The target is an ArsR/SmtB family transcription factor from Acidobacteriaceae.

Target sequence: MPGCEGRDALMNSMDELRAVQIARAFCDHTRFLIYKHIAELNEMRCQDICLGTSVCASTVSHHLKVLSESGLIESRREGQGVYYRTVPNSLRAYWRYLRMLESEGRPLRKISTATRRVPPAVQH

Starting minibinder sequence: GESEIRRFWRLLFALFERILESDEDDEKTFIRFQAFNHAFLFAVAYAYGEIDEDNFRHAEYYLEELEESDEDRELARELREAMRRLRRRRS

In silico complex, binder last:
Amino acid sequence: MPGCEGRDALMNSMDELRAVQIARAFCDHTRFLIYKHIAELNEMRCQDICLGTSVCASTVSHHLKVLSESGLIESRREGQGVYYRTVPNSLRAYWRYLRMLESEGRPLRKISTATRRVPPAVQH
Amino acid sequence: GESEIRRFWRLLFALFERILESDEDDEKTFIRFQAFNHAFLFAVAYAYGEIDEDNFRHAEYYLEELEESDEDRELARELREAMRRLRRRRS
Repeated sequence: MPGCEGRDALMNSMDELRAVQIARAFCDHTRFLIYKHIAELNEMRCQDICLGTSVCASTVSHHLKVLSESGLIESRREGQGVYYRTVPNSLRAYWRYLRMLESEGRPLRKISTATRRVPPAVQH
Repeated sequence: GESEIRRFWRLLFALFERILESDEDDEKTFIRFQAFNHAFLFAVAYAYGEIDEDNFRHAEYYLEELEESDEDRELARELREAMRRLRRRRS
């Protein structure tokens, strides 16, 4: 195997990258509030989010982009409107990854190699 | 060492369990979640041989706020100290 366990090592690497992306997406107070509002109301337009959070449209659009790129929300078009909703599988995958770390009781990657590079940076 | 890293993760997951057990979406739950996410990101960088000073500072900020709560005081203190021990061991 090229340096790692085949399929399992590849899947673990992607799970870690996803978990980091999700954690970063939640590390902004306004962005977390936006996510929470979408989750509570099931589906929202950008204008509705602006009204519900008292945050201007350009800031809301930025946060929606970050949330979408992390996989926490998705959009769909219907007529002239764009609607956003949460993607529960993404949050569940995040919880599952954290549970796996807890049950194994080991630090990430430190045991296997000291020289491995940090995973590619997640866009903030 | 390894025992310090294991203690850190145990404490971090204790905070995680409190987040999951809360039925309230209140300010304390938000502060727990912020403290958790920043500490987790610090730990990921640490595992790759780096010190993420920004996430360290943000995690400390939210943990300090949790120390004002009777419910979280001791856990937050222990997690802060565990994080500081990891940071000090890095040259």

All structures and binding effects described here are computed, not measured.

The first variant changes the binder with F13->Y, N37->E and E50->F, and is predicted to bind far more weakly than the starting design, the initial baseline. Binder F13 originally rests on target L98, L101 and E102, while binder N37 touches target A23 and hydrogen-bonds to target Y94. Binder E50 lies in a loop without steady contact. The variant has no reliable pose. A hydroxyl or charge may be hard to bury here, but the changes cannot be separated.

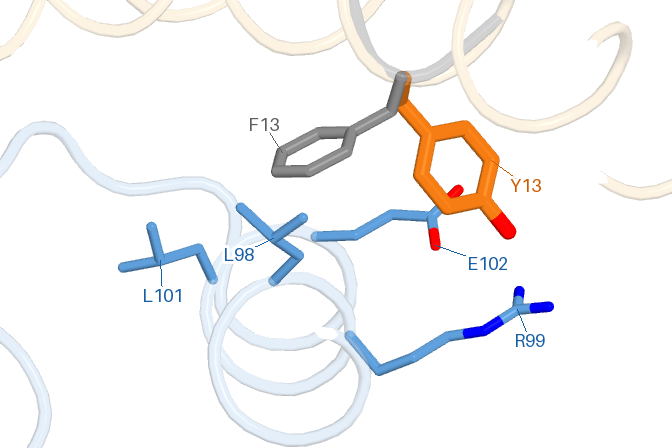
Binder F13->Y, overlaid on the baseline pose by target L98, R99, L101 and E102, with the old side chain gray, the new one orange and target residues blue. These views use one predicted model apiece and draw its polar contacts as dashes; only those that persist from model to model count as bonds in the text.

With F40->D alone, predicted affinity falls sharply and no dependable pose remains. In the baseline, binder F40, on the second helix, lies against target A19, A23, Y97 and L98. Aspartate probably fails because it puts a short, charged side chain on a hydrophobic patch that the ring used to cover.

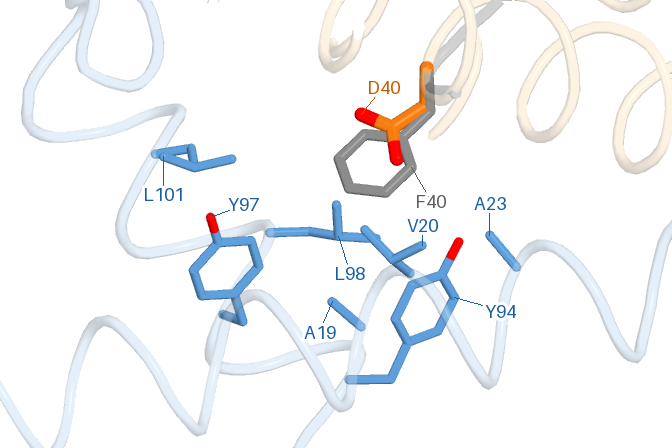
Binder F40->D, overlaid on the baseline pose among target A19, V20, A23, Y94, Y97, L98 and L101.

Combining Q34->R, L41->A and A47->K is predicted to impair binding severely. Binder Q34 hydrogen-bonds to the backbone of target F26 and touches target C27; binder L41 covers target V20, A23 and R24; binder A47 has no lasting contact. The variant's placement is uncertain. Shortening the leucine plausibly removes useful packing, though either new positive charge could contribute.

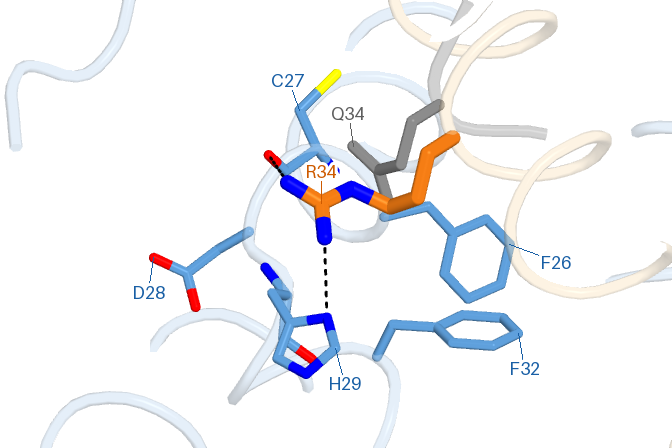
Binder Q34->R near target F26, C27, D28, H29 and F32.

A variant with F13->Y, Q34->R and L41->F comes out far behind in the prediction. It too lacks a trustworthy pose, and a rigid ring may fit poorly where binder L41 meets target V20, A23 and R24. The other two changes have each appeared in a much weaker prediction already, but never alone.

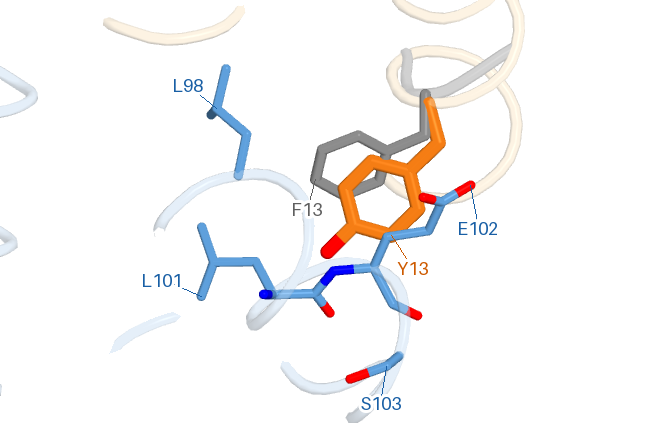
Binder F13->Y, overlaid on the baseline pose beside target L98, L101, E102 and S103.

F33->G lowers predicted affinity greatly. Binder F33 sits against an aromatic cluster of target F26, F32 and W95, and without it no clear pose emerges. Glycine likely leaves a cavity and may also loosen the binder's second helix.

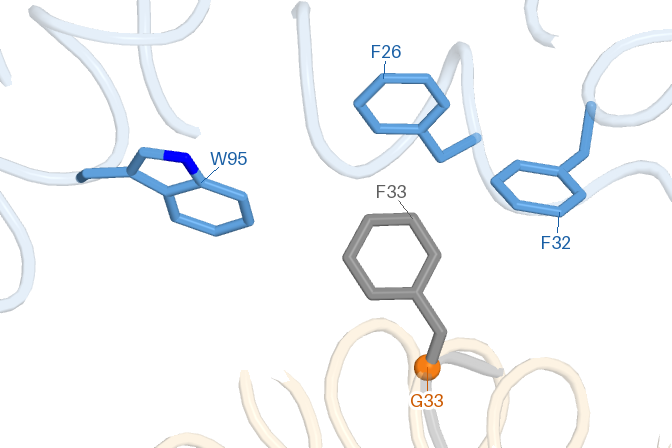
Binder F33->G, overlaid on the baseline pose with target F26, F32 and W95.

Together, I5->Q, F16->H and F30->H are predicted to impair binding. Binder I5 makes no regular contact, but binder F16 lies on target W95 and L98, and binder F30 on target H29 and F32. Smaller, more polar histidines may cover these surfaces less well, although the pose is too uncertain to show this.

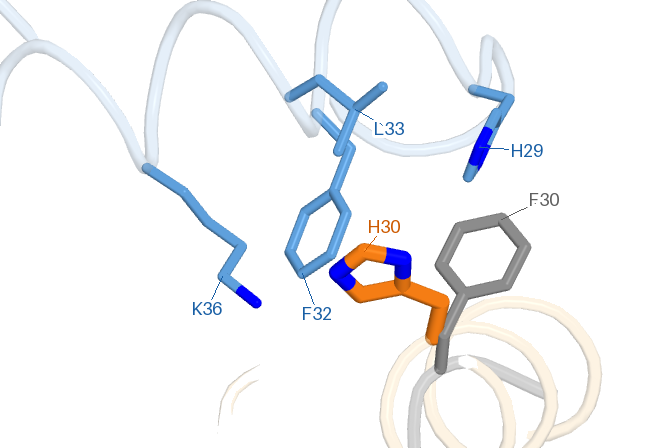
Binder F30->H near target H29, F32, L33 and K36.

Q34->A is predicted to improve binding, and this variant becomes the baseline. The alanine gives up the glutamine's contacts with target F26 and C27, and the pose shifts. Binder F30 now reaches target C27, binder E27 hydrogen-bonds to target H29, and binder D26 takes over from its neighbor D25 in a salt bridge with target K36. The small side chain seems to let the helix settle into a fit worth more than the lost hydrogen bond.

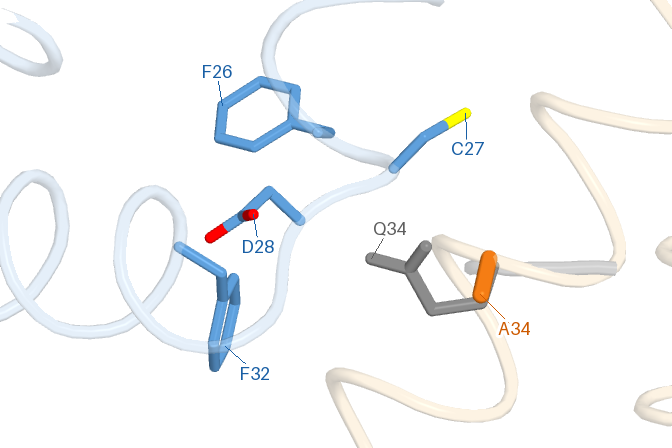
Binder Q34->A beside target F26, C27, D28 and F32.

The variant carrying E2->R, D26->R and V44->I is predicted to bind more weakly than the new baseline. Binder D26 pairs with target K36 but also lies near the like charge of target E40. Arginine pairs with E40 instead, giving up K36, and the salt bridge from binder E17 to target R99 disappears. Binder I44 touches target V20 just as valine did, and position 2 stays out of contact. The exchange of charge partners may be unfavorable, but it is not tested alone.

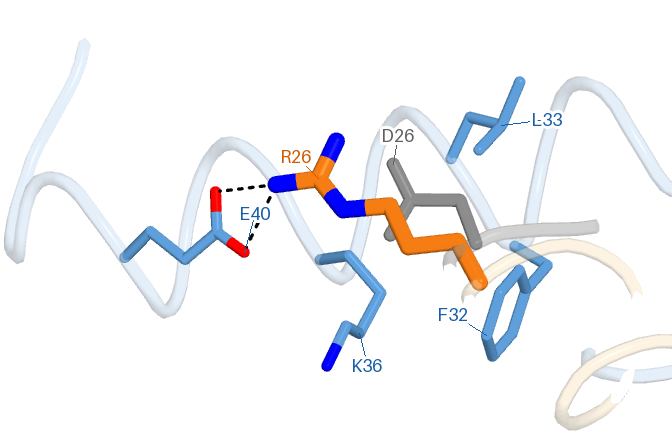
Binder D26->R with target F32, L33, K36 and E40.

F33->M leaves predicted affinity about the same, so the baseline stays. In the shifted pose, binder F33 contacts target F26 and F32, and methionine keeps both. Taken with the glycine result, this suggests that the position needs hydrophobic bulk but not necessarily a ring.

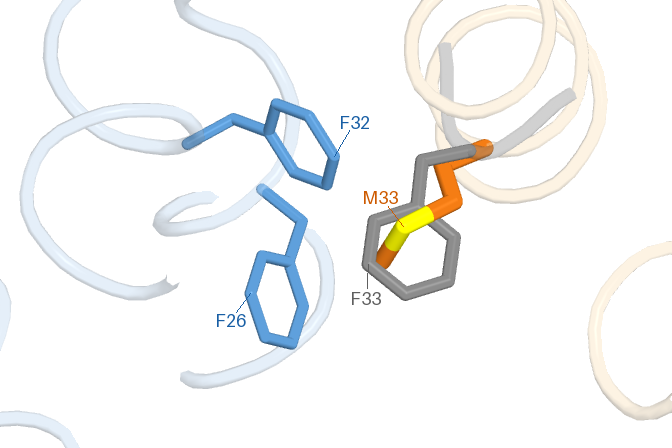
Binder F33->M against target F26 and F32.

With T29->Q, F33->M and N37->S, predicted affinity rises greatly, and all three changes enter the baseline. Binder T29 only grazes target F32, whereas the longer glutamine rests against it. Binder M33 retains target F26 and F32. Binder S37 still touches target A23 but lacks the asparagine's hydrogen bond to target Y94. Elsewhere, binder E17 trades its salt bridge with target R99 for a hydrogen bond to target W95, and binder W9 leaves target L108. Since F33->M was neutral alone, the gain probably involves the longer reach at 29, the smaller side chain at 37, or the combination.

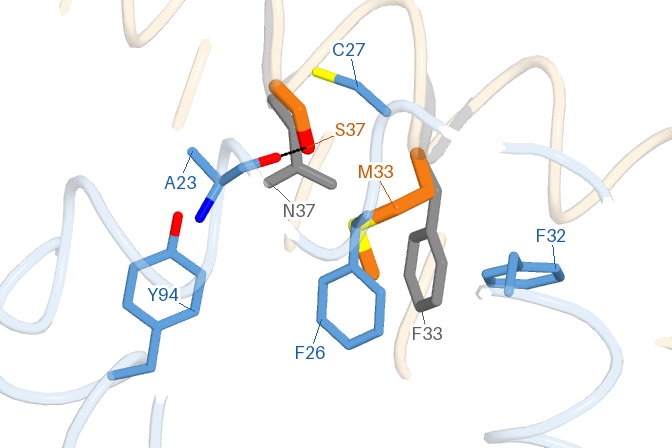
Binder N37->S and F33->M with target A23, F26, C27, F32 and Y94.

Predicted affinity is much lower with F13->W, F30->Y and A47->L. Binder F13 contacts target W95, L98, R99 and E102, and tryptophan loses W95. Tyrosine at binder position 30 adds a hydrogen bond to the backbone of target H29 but loses target C27. Binder L47 only brushes target P107 and L108. The contacts of binder R10, E17 and V44 with target E102, W95 and V20, respectively, also vanish. The larger side chains may disturb the fit, though none can be singled out.

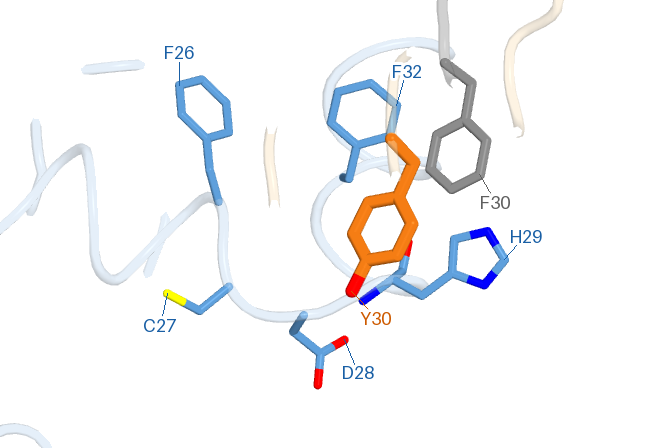
Binder F30->Y beside target F26, C27, D28, H29 and F32.

L20->Y, F30->M and E50->Q together come out behind in the prediction. Tyrosine at binder position 20 keeps target W95 and adds target L91, while binder position 50 remains out of contact. Binder F30 spans target C27, D28, H29 and F32, but methionine reaches only H29 and L33. Binder S37 gains target F26 and C27, yet binder E27, Q29 and F40 lose target H29, F32 and Y97, respectively. Removing the broad ring at 30 is a plausible but unproven cause.

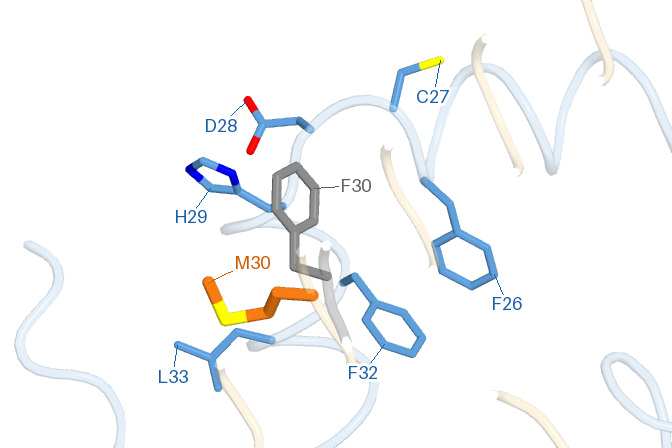
Binder F30->M near target F26, C27, D28, H29, F32 and L33.

Q29->M makes no clear difference to predicted binding and is not kept. Methionine lies on target F32 as glutamine does, suggesting that reach matters more here than the amide. New contacts from binder Y48 to target R106, and from binder E27 to target H29, bring no evident gain.

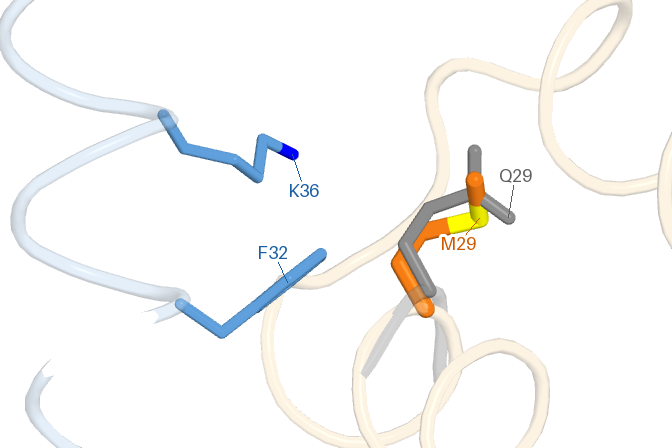
Binder Q29->M with target F32 and K36.

After A47->D, predicted affinity is essentially unchanged, and the baseline stands. The aspartate touches target R106, which alanine only skims, but forms no salt bridge. Binder Y48 and R6 gain hydrogen bonds to target R106 and the backbone of target S103, while binder V44 loses target V20. These shifts at the edge may be minor or may cancel.

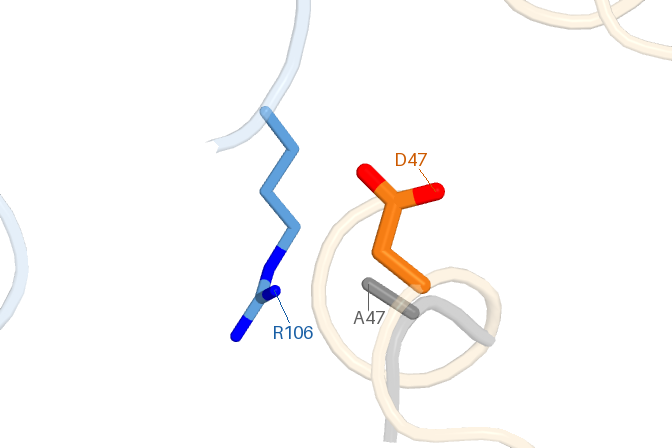
Binder A47->D next to target R106.

H38->E comes out level with the baseline in the prediction and is not carried forward. Both side chains touch target C27, so this binder position appears to tolerate quite different polar groups.

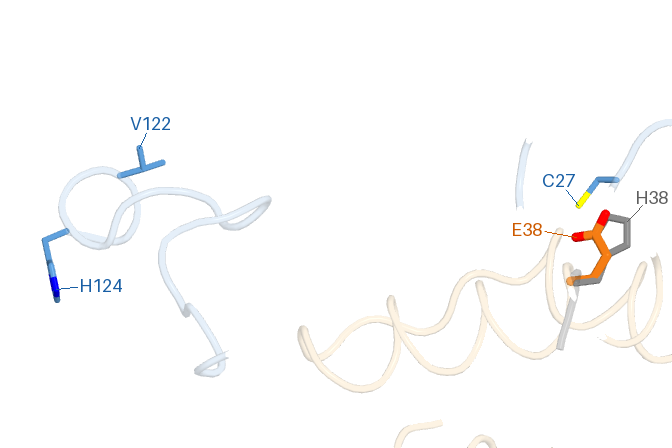
Binder H38->E with target C27, V122 and H124.

R10->K is predicted to bind about as tightly as the baseline, which is retained. On the binder's first helix, lysine preserves both the positive charge and the contact with target E102.

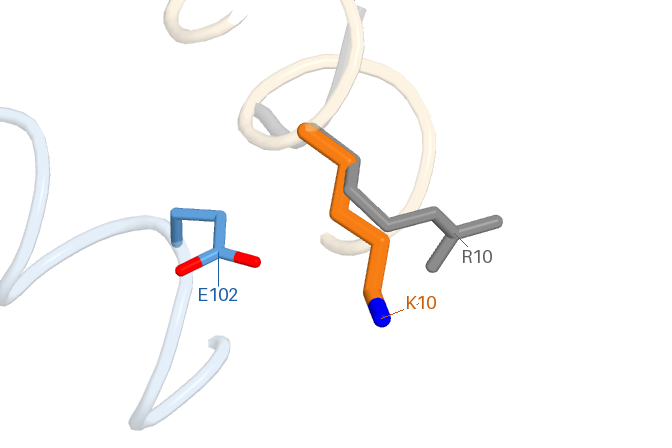
Binder R10->K beside target E102.

The best design overall carries T29->Q, F33->M, Q34->A and N37->S. It has a confidently modelled interface and is predicted to bind far more tightly than the starting design.

Final sequence: GESEIRRFWRLLFALFERILESDEDDEKQFIRMAAFSHAFLFAVAYAYGEIDEDNFRHAEYYLEELEESDEDRELARELREAMRRLRRRRS

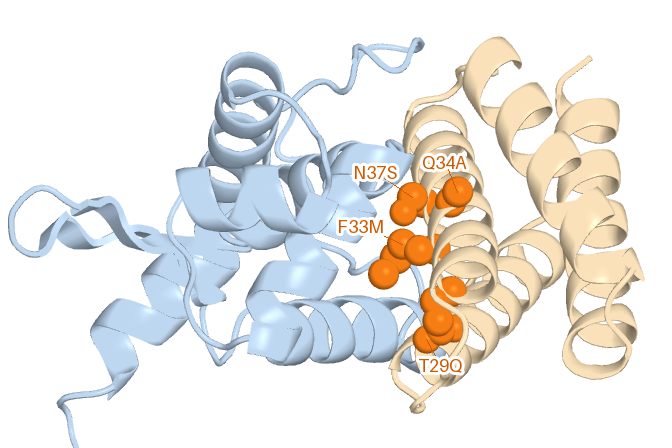
The whole final complex, with the target pale blue, the binder pale orange and side chains that differ from the start as orange spheres.

The predictions favor a binder that covers this target's hydrophobic helical surface with two helices. The clearest needs are a large nonpolar side chain at binder position 40, over target A19, V20, A23, Y97 and L98, and phenylalanine or methionine at binder position 33, against target F26 and F32. Aspartate at the former and glycine at the latter are strongly disfavored. Binder F13 and F16 on target W95 and L98, binder F30 on target C27 through F32, and binder L41 on target V20, A23 and R24 also look worth keeping, although they were changed only in combinations.

Between these anchors, the predictions favor alanine at binder position 34 and, less certainly, serine at 37, with glutamine or methionine at 29 to reach target F32. At the rim, the preferred design keeps an acidic binder residue at 26 facing target K36, while binder positions 10, 38 and 47 accept the polar changes tried. Avoid giving up hydrophobic coverage for an extra hydrogen bond, or assuming that a larger ring will fit better.